The target is a DUF2513 domain-containing protein.

Target sequence: MQTDLEYLKGMLGVFIKAGGPLISANDLKKAGYEISSDKGLFHYYQLIERGYISNHFLEIGDPKKLGLTIGLNEIREWPANVRLTSSGQEFAETLQQKDVFEKLKTISDQPLSVLKDVGVELLKSYAKKKFGLSD

Starting nanobody, numbered sequentially along the chain: QVQLQESGGGLVQPGGSLRLSCAASGFLFRLYALRWYRQAPGEEREFVAFISFFNGTTNYADSVKGRFTISRDNGKNTLYLQMNSLKPEDTAVYFCVARFFDDPDSWGQGTQVTVSS

Computed backbone of the complex, before any changes:
């Protein structure tokens, strides 16, 4: 399964658009991003591996603490309180800026860490140009 | 448009070495894919070497593999080509080329390398 950057943009958008500091797997599912599905799990695991998602105790890296129940034959969701880490917030913001997102889609085969670093550099460039901080 | 300026060309004997430099102006140098091309008189431009954005992967033309090394210094906004075991057929104008994502290539003015006794 390949990384779908449009899917990641949508999934991370649920965190960005939330009215509070925490969401749950139920909020993701209602928005169409079921983290126990094949596609949802594939993308959610990448976010977990990068430390972009934490729970309300700021724990990262463990799917069982981040809304997944993992059995021998099945994966189920539970409504853990989850949030974007500072790195996850940075990545999510790169995907929300239209011009940045379009550039990142041309290199979507790169690791998420590379996409974040590239996206942050592009955002800084656009912010400097927009506010007259460069040239 | 990034501006590119090559240097380090000159006359060298067969078997000798040269190091070409390409100074880049502008922000975001580390996000450019960078190439060396060369052109002998009356011939088409020929790919020499490639280095991806950041400190990424490299690729070489078969004719220079094992003899030439492409590298970049993102802190100095500079691309390099180390040329060893030079041969008369390496005589050409060498061009630095930069590409930002899907934008058109930016080309330097070139530097002459001449390999003769």
């Amino acid at each position: 399964m390949q990384t779908d950057l449009e899917y990641l943009k949508g999934m991370l958008g649920v965190f960005i658009k939330a009215g509070g500091p925490l969401i749950s797997a139920n909020d993701l599912k209602k928005a169409g991003y079921e983290i126990s599905s094949d596609k949802g799990l594939f993308h959610y695991y990448q976010l977990i591996e990068r430390g972009y998602i934490s729970n309300h105790f700021l724990e990262i890296g463990d799917p069982k603490k981040l809304g997944l129940t993992i059995g021998l034959n099945e994966i189920r969701e539970w409504p853990a309180n989850v949030r974007l880490t500072s790195s996850g917030q940075e990545f999510a913001e790169t995907l929300q800026q239209k011009d940045v997102f379009e550039k990142l889609k041309t290199i979507s085969d790169q690791p998420l860490s590379v996409l974040k670093d590239v996206g942050v550099e592009l955002l800084k460039s656009y912010a400097k140009k927009k506010f007259g901080l460069s040239d | 448009q990034v501006q590119l300026q090559e240097s380090g060309g000159g006359l060298v004997q067969p078997g000798g070495s040269l190091r070409l430099s390409c100074a880049a102006s502008g922000f975001l140098f580390r996000l450019y894919a960078l190439r060396w091309y060369r052109q002998a008189p009356g011939e088409e431009r020929e790919f020499v070497a490639f280095i991806s954005f950041f400190n990424g992967t490299t690729n070489y033309a078969d004719s220079v593999k094992g003899r030439f090394t492409i590298s970049r210094d993102n802190g100095k906004n500079t691309l390099y080509l180390q040329m060893n075991s030079l041969k008369p057929e390496d005589t050409a104008v060498y061009f630095c080329v930069a590409r930002f994502f899907d934008d058109p290539d930016s080309w330097g003015q070139g530097t002459q390398v001449t390999v003769s006794s």

The structures and binding effects described here are computed estimates, and only experiments could confirm them.

The first round makes two substitutions in the nanobody, Phe53→Gln in CDR2 and Phe100→Leu in CDR3, and the variant ranks worse than the starting design. Originally, Phe53 rests against the target's Ile107 and Gln110, and Phe100 against its Leu122. The variant cannot be placed on the target with confidence, so its contacts are unknown. Replacing one ring with a polar amide and another with a smaller aliphatic group plausibly removes useful nonpolar surface, but the two effects cannot be separated. The starting design remains the current lead.

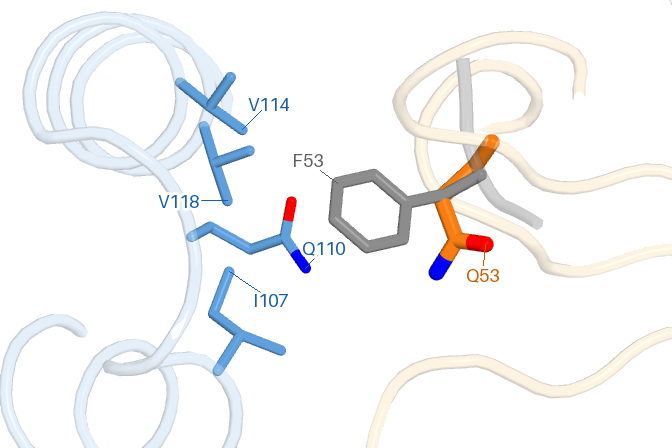
The binder's Phe53→Gln substitution, with the old side chain in gray, the new one in orange and target residues Ile107, Gln110, Val114 and Val118 in blue. Throughout, dashed lines are the polar contacts of just the one model drawn; a bond that most other predictions lack is treated as absent in the text.

Round two tries Leu31→Ala in CDR1, which comes out ahead in the prediction. The leucine lay against target residues Val118 and Leu122, whereas alanine only grazes Val118, and the nanobody settles into a different position. Its Leu28 now meets the target's Asp117, its Arg30 meets Val114 and its Phe54 meets Ile107. In exchange, binder residues Arg30 and Asp103 give up their salt bridges to Glu121 and Lys103, respectively, and Phe101 leaves Ile107. A reasonable inference is that the bulkier leucine kept the surrounding loops from a better fit. Ala31 is carried into the current lead.

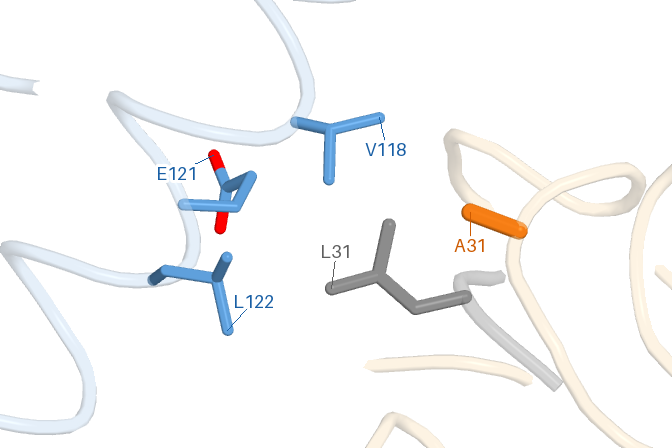
Leu31→Ala in the binder, shown with target residues Val118, Glu121 and Leu122.

With Phe53→Leu in CDR2 and Asp102→Asn in CDR3, the third round falls behind the current lead. The ring at position 53 sat against the target's Ile107, which leucine scarcely reaches. Asp102 formed a salt bridge with the target's Lys103, and asparagine, similar in shape but uncharged, keeps only a faint contact with it. Either loss could account for the result, and neither substitution is kept.

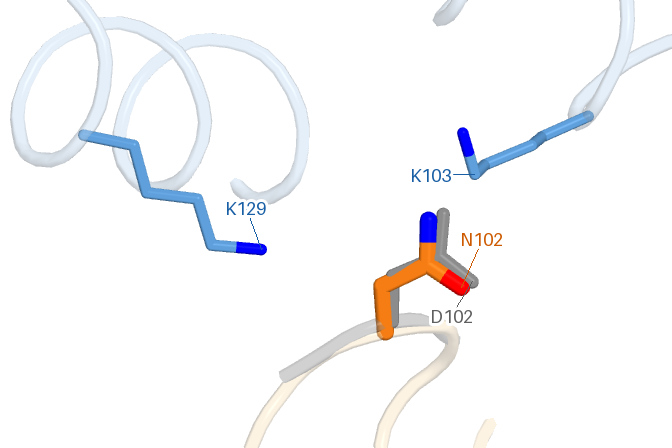
The binder's Asp102→Asn substitution beside Lys103 and Lys129 of the target.

Phe101→Met, in CDR3, ranks far worse in round four. In the current lead, this phenylalanine lies against Lys103, Val118 and Leu122 of the target, and with methionine no reliable bound arrangement emerges. Methionine is hydrophobic too, but it is flexible and lacks a broad, flat face. At this stage the modelled interface seems to depend on the ring, and Phe101 stays.

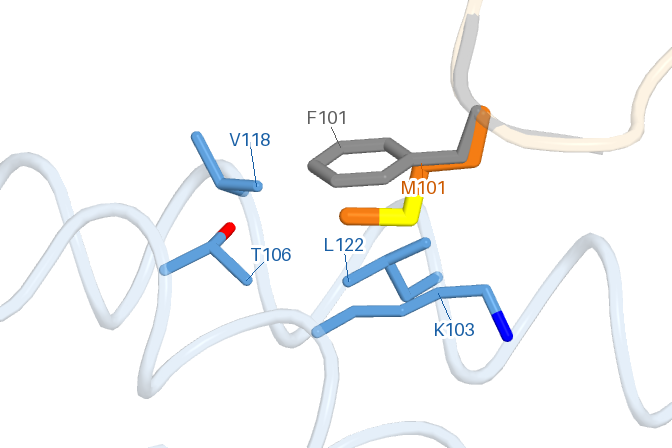
Phe101→Met near target residues Lys103, Thr106, Val118 and Leu122, with the variant superimposed on the earlier design's pose.

Round five tests Phe100→Leu on its own, and it comes out far behind in the prediction. The phenylalanine covers the target's Val118, Glu121 and Leu122, while the leucine variant has no dependable placement. The shorter side chain may cover too little of this helical surface to hold the present design in position. The current lead is unchanged.

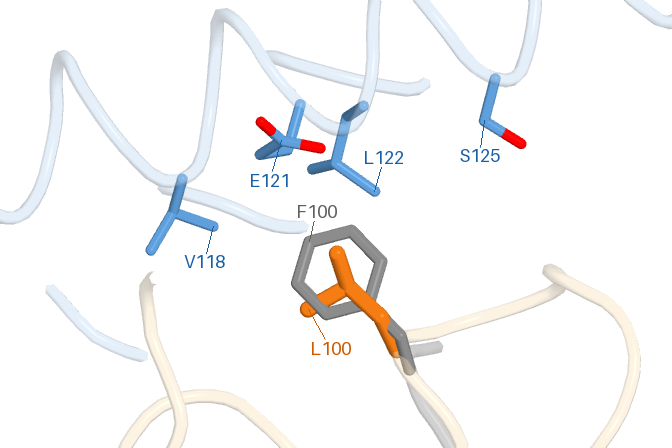
Phe100→Leu in the binder, with the target's Val118, Glu121, Leu122 and Ser125.

The sixth round combines Leu28→Ile in CDR1 with Asp103→Phe in CDR3, and the pair ranks far better. Leu28 touched the target's Asp117 and Glu121. Isoleucine keeps those contacts, adds Val120 and makes a backbone hydrogen bond to Glu121. The binder's Asp103 had a hydrogen bond to Ser125 and a salt bridge to Lys129 on the target, and phenylalanine trades these for packing against Ser125 and Tyr126. Nearby, the binder's Tyr32 gains a hydrogen bond to Glu121, and its Phe100 reaches Ser125.

Exposed charge pairs often contribute little because water competes for them, so a ring that buries surface can be a good exchange. Isoleucine, branched close to the backbone, may also fit the helix more closely. This round cannot apportion the credit, and both substitutions join the current lead.

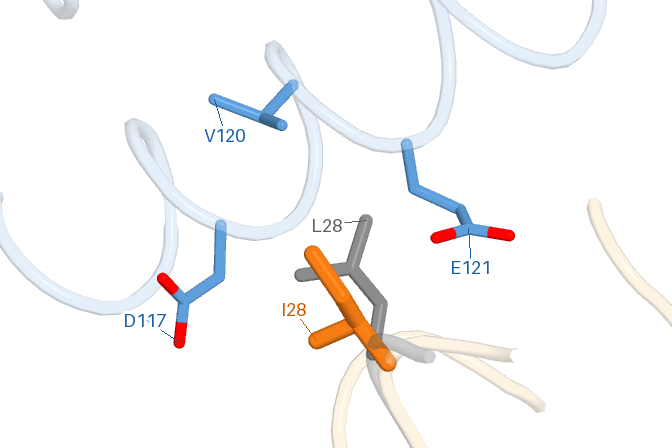
Leu28→Ile with target residues Asp117, Val120 and Glu121, the old binder being overlaid on the new pose.

Round seven introduces Phe27→Tyr in CDR1 and Phe54→Ile in CDR2, and the result ranks worse. Phe27 only brushed the target's Glu121, and tyrosine finds no consistent partner. Phe54 lay on the target's Pro111 and Val114, whereas isoleucine meets Gln110 instead. Aromatic rings pack well against proline, which makes position 54 the likelier source of the decline, although the pairing leaves that unproven. Both substitutions are dropped.

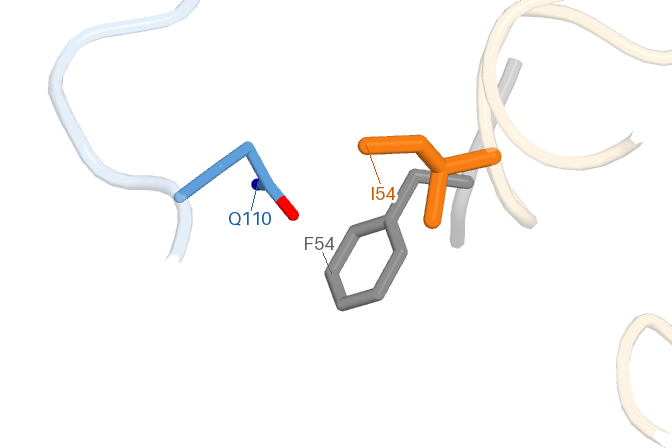
Phe54→Ile next to the target's Gln110, with the old binder overlaid on the new pose.

In round eight, Phe27→Val comes out about level with the current lead. Valine, like the phenylalanine before it, makes only glancing contact with the target's Glu121. Elsewhere the binder's Ile28 picks up Val118 and its Phe100 lets go of Ser125. Position 27 appears to be peripheral, since removing its ring matters so little. The current lead retains Phe27.

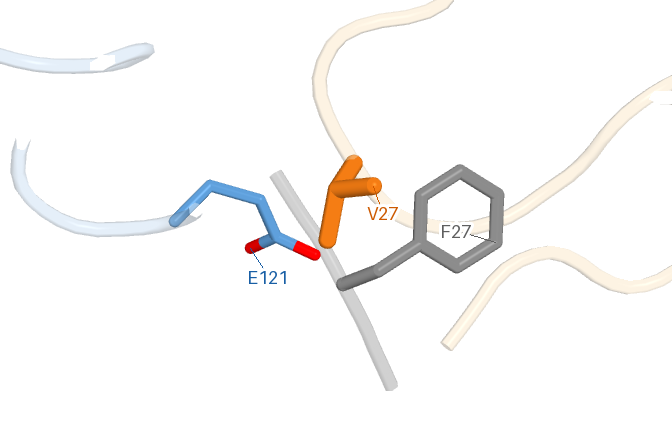
The binder's Phe27→Val substitution and the target's Glu121.

Arg30→Trp, the CDR1 substitution of round nine, comes out behind in the prediction. Arginine hydrogen-bonds to both the side chain and the backbone of the target's Ser113, lies along Val114 and forms a salt bridge with Asp117. Tryptophan packs against Val114 and Val118 but reproduces none of the polar interactions. This site seems to favor a long, positively charged hydrogen-bond donor over extra hydrophobic bulk, and Arg30 stays.

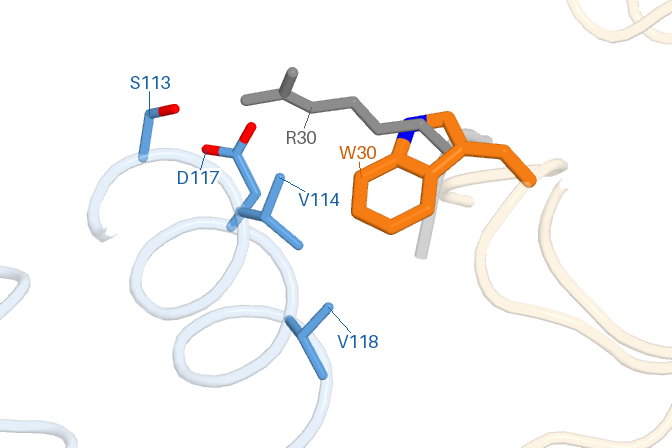
Arg30→Trp in the binder, among target residues Ser113, Val114, Asp117 and Val118.

The tenth round pairs Ala31→Leu with Phe103→Glu and ranks far worse. In the current lead, Ala31 sits against the target's Val118, and Phe103 against its Ser125 and Tyr126. The variant yields no trustworthy complex to compare with this. It restores the bulk whose removal helped in round two and puts a charge where a ring was packed, so either substitution, or both, may be responsible. Neither is carried forward.

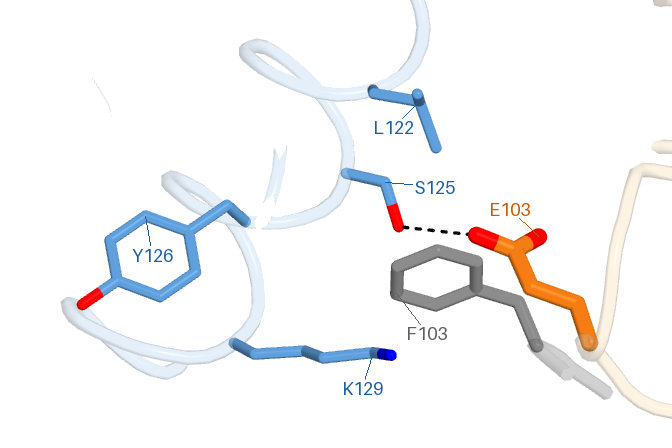
The binder's Phe103→Glu substitution, with Leu122, Ser125, Tyr126 and Lys129 of the target.

Round eleven makes Ile28→Leu and Phe103→Arg, and this design lands far behind the current lead. Leucine still touches the target's Asp117 and Glu121 and adds Val118, but it loses Val120 and the backbone hydrogen bond to Glu121. Arginine leaves Tyr126, lying against Glu121 in a salt bridge and hydrogen-bonding to Ser125. The binder's Tyr32 also loses its hydrogen bond to Glu121, perhaps through competition with the arginine. The new polar contacts do not make up for what the two substitutions remove together, so Ile28 and Phe103 remain.

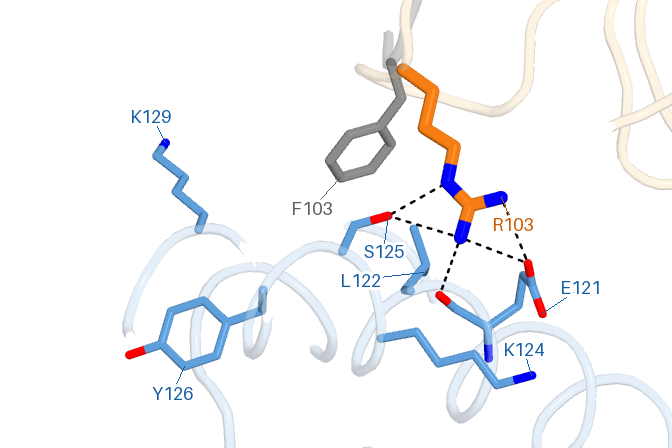
Phe103→Arg in the binder, surrounded by target residues Glu121, Leu122, Lys124, Ser125, Tyr126 and Lys129.

Phe54→Gly ranks worse in round twelve. The ring's contacts with the target's Pro111 and Val114 disappear, and glycine, having no side chain, makes no lasting contact of its own. It may also loosen CDR2. This single substitution supports the suspicion from round seven that the ring is useful here, and the current lead keeps it.

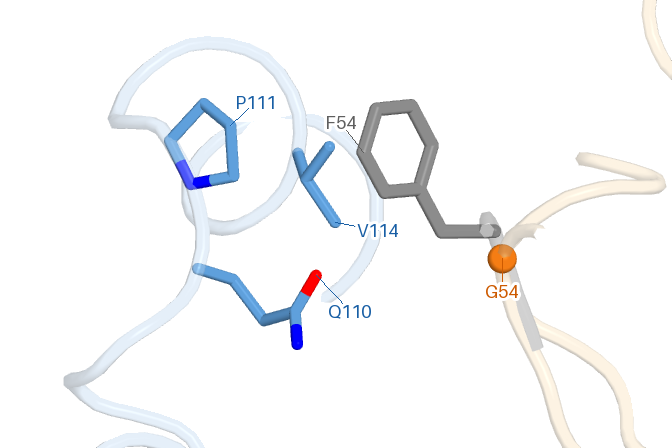
The binder's Phe54→Gly substitution near the target's Gln110, Pro111 and Val114.

Round thirteen returns to Phe100→Leu, which comes out ahead in the prediction. Phenylalanine spread across target residues Val118, Glu121, Leu122 and Ser125, while leucine touches just Glu121 and Leu122. Other binder residues gain contacts, however: Ala31 with Glu121, Phe101 with Ile107 and Phe103 with Leu122.

The same substitution ranked far worse in round five, before Ile28 and Phe103 were present. With those in place, the interface may no longer need the ring at position 100 for support, and a smaller side chain may let its neighbors draw closer. Leu100 becomes part of the current lead.

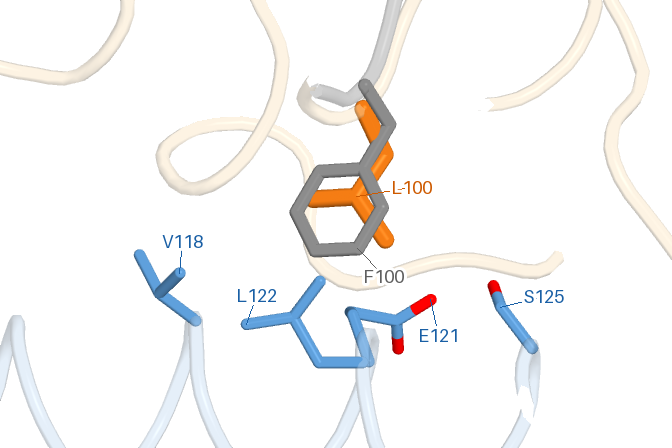
Phe100→Leu in the binder, against target residues Val118, Glu121, Leu122 and Ser125.

In round fourteen, Phe103→Thr ranks far worse. The ring spanned the target's Leu122, Ser125 and Tyr126, of which threonine reaches only Ser125, and the nanobody shifts. The binder's Ile28 exchanges Val120 for Val118 and loses its backbone hydrogen bond to Glu121, while Arg30 loses its bond to the backbone of Ser113. Phe54 gains contact with the target's Ile107 and Gln110, but this does not compensate. A CDR3 substitution that disturbs CDR1 in this way suggests that Phe103 helps position the whole binder, and it is retained.

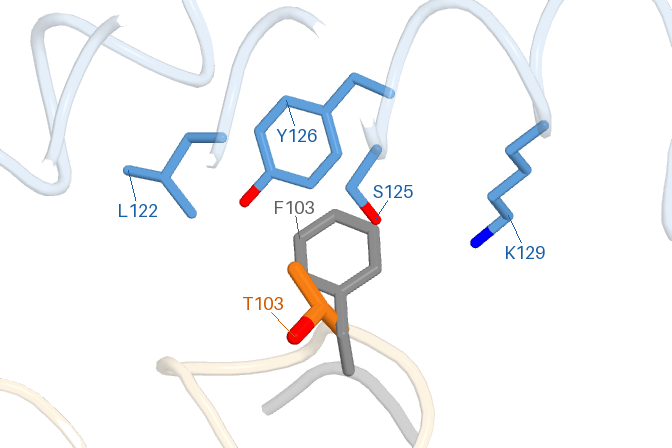
The binder's Phe103→Thr substitution, with target residues Leu122, Ser125, Tyr126 and Lys129.

Phe103→Ser, in round fifteen, comes out far behind as well. Serine hydrogen-bonds to the target's Ser125 but gives up the packing on Leu122 and Tyr126. The binder's Ile28, Arg30 and Phe54 gain and lose the same contacts as they did with threonine. A small polar group apparently cannot stand in for the ring's broad surface, even when it finds a partner. The current lead stays as it is.

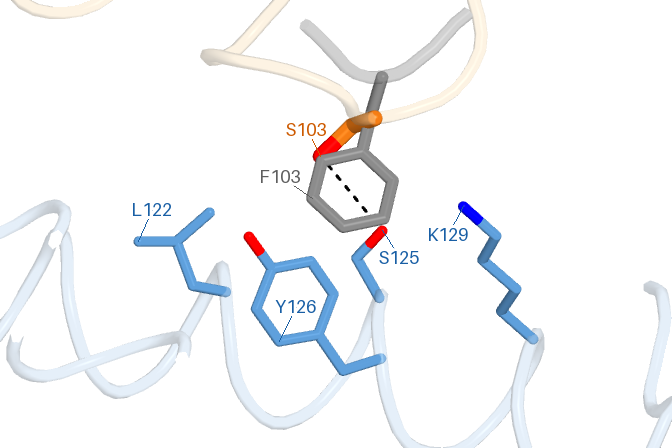
Phe103→Ser in the binder, beside the target's Leu122, Ser125, Tyr126 and Lys129.

Round sixteen revisits Phe101→Met, and the variant ranks about the same as the current lead. Methionine keeps contact with the target's Lys103 and Leu122 but not with Ile107 or Val118, and the binder's Ala31 slips off Glu121. The contacts alone do not explain why these losses cost so little. The contrast with round four suggests that the substitutions adopted since then have made the interface less reliant on this ring. With no gain on offer, Phe101 is kept.

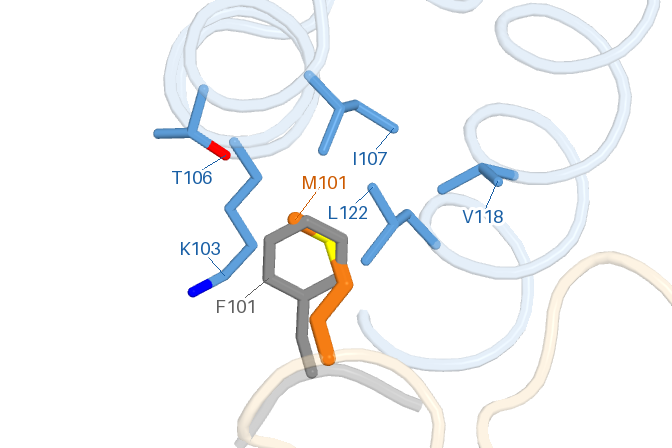
The binder's Phe101→Met substitution amid target residues Lys103, Thr106, Ile107, Val118 and Leu122.

The best design overall is the one from round thirteen, carrying Leu28→Ile, Leu31→Ala, Phe100→Leu and Asp103→Phe. It ranks far better than the starting nanobody, and its interface is predicted with confidence.

Final sequence: QVQLQESGGGLVQPGGSLRLSCAASGFIFRAYALRWYRQAPGEEREFVAFISFFNGTTNYADSVKGRFTISRDNGKNTLYLQMNSLKPEDTAVYFCVARLFDFPDSWGQGTQVTVSS

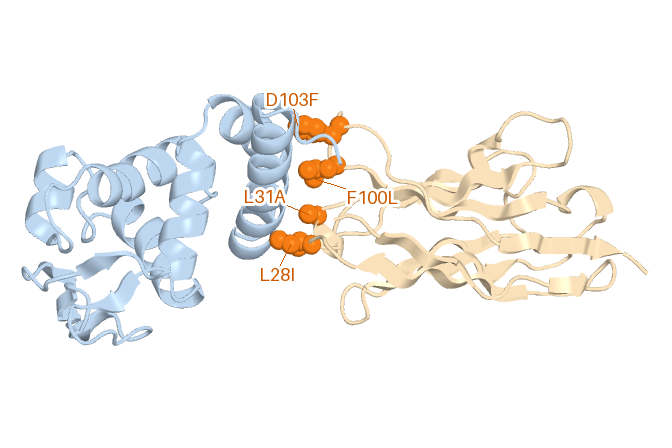
The whole final complex, with the target in pale blue, the binder in pale orange and the side chains that differ from the start as orange spheres.

The predictions favor a binder that covers the target's largely helical surface from Lys103 to Tyr126 with well-fitted nonpolar side chains and selected polar partners. In CDR3, they favor a large aromatic residue at position 103, lying across the target's Leu122, Ser125 and Tyr126. Small polar residues there rank far worse, and the charged replacements, tested only alongside other substitutions, do too. Once Ile28 and Phe103 are present, leucine is preferred to phenylalanine at position 100, against Glu121 and Leu122. Position 101 suits a hydrophobic side chain near the target's Lys103 and Leu122, with methionine matching phenylalanine only in the improved design. Asp102 supplies a salt bridge to the target's Lys103, though its value is never tested alone.

In CDR1, the favored arrangement has isoleucine at position 28 against the target's Asp117, Val120 and Glu121, arginine at 30 engaging Ser113 and Asp117, a small residue at 31 over Val118, and Tyr32 hydrogen-bonded to Glu121. Position 27 appears to matter little. In CDR2, the predictions favor keeping Phe54 on the target's Pro111 and Val114 and, on less direct evidence, Phe53 on Ile107, Gln110, Val114 and Val118. They argue against crowding position 31, trading the polar contacts of Arg30 for bulk, removing the rings at 54 and 103, or trimming positions 100 and 101 before the rest of the interface can support the change.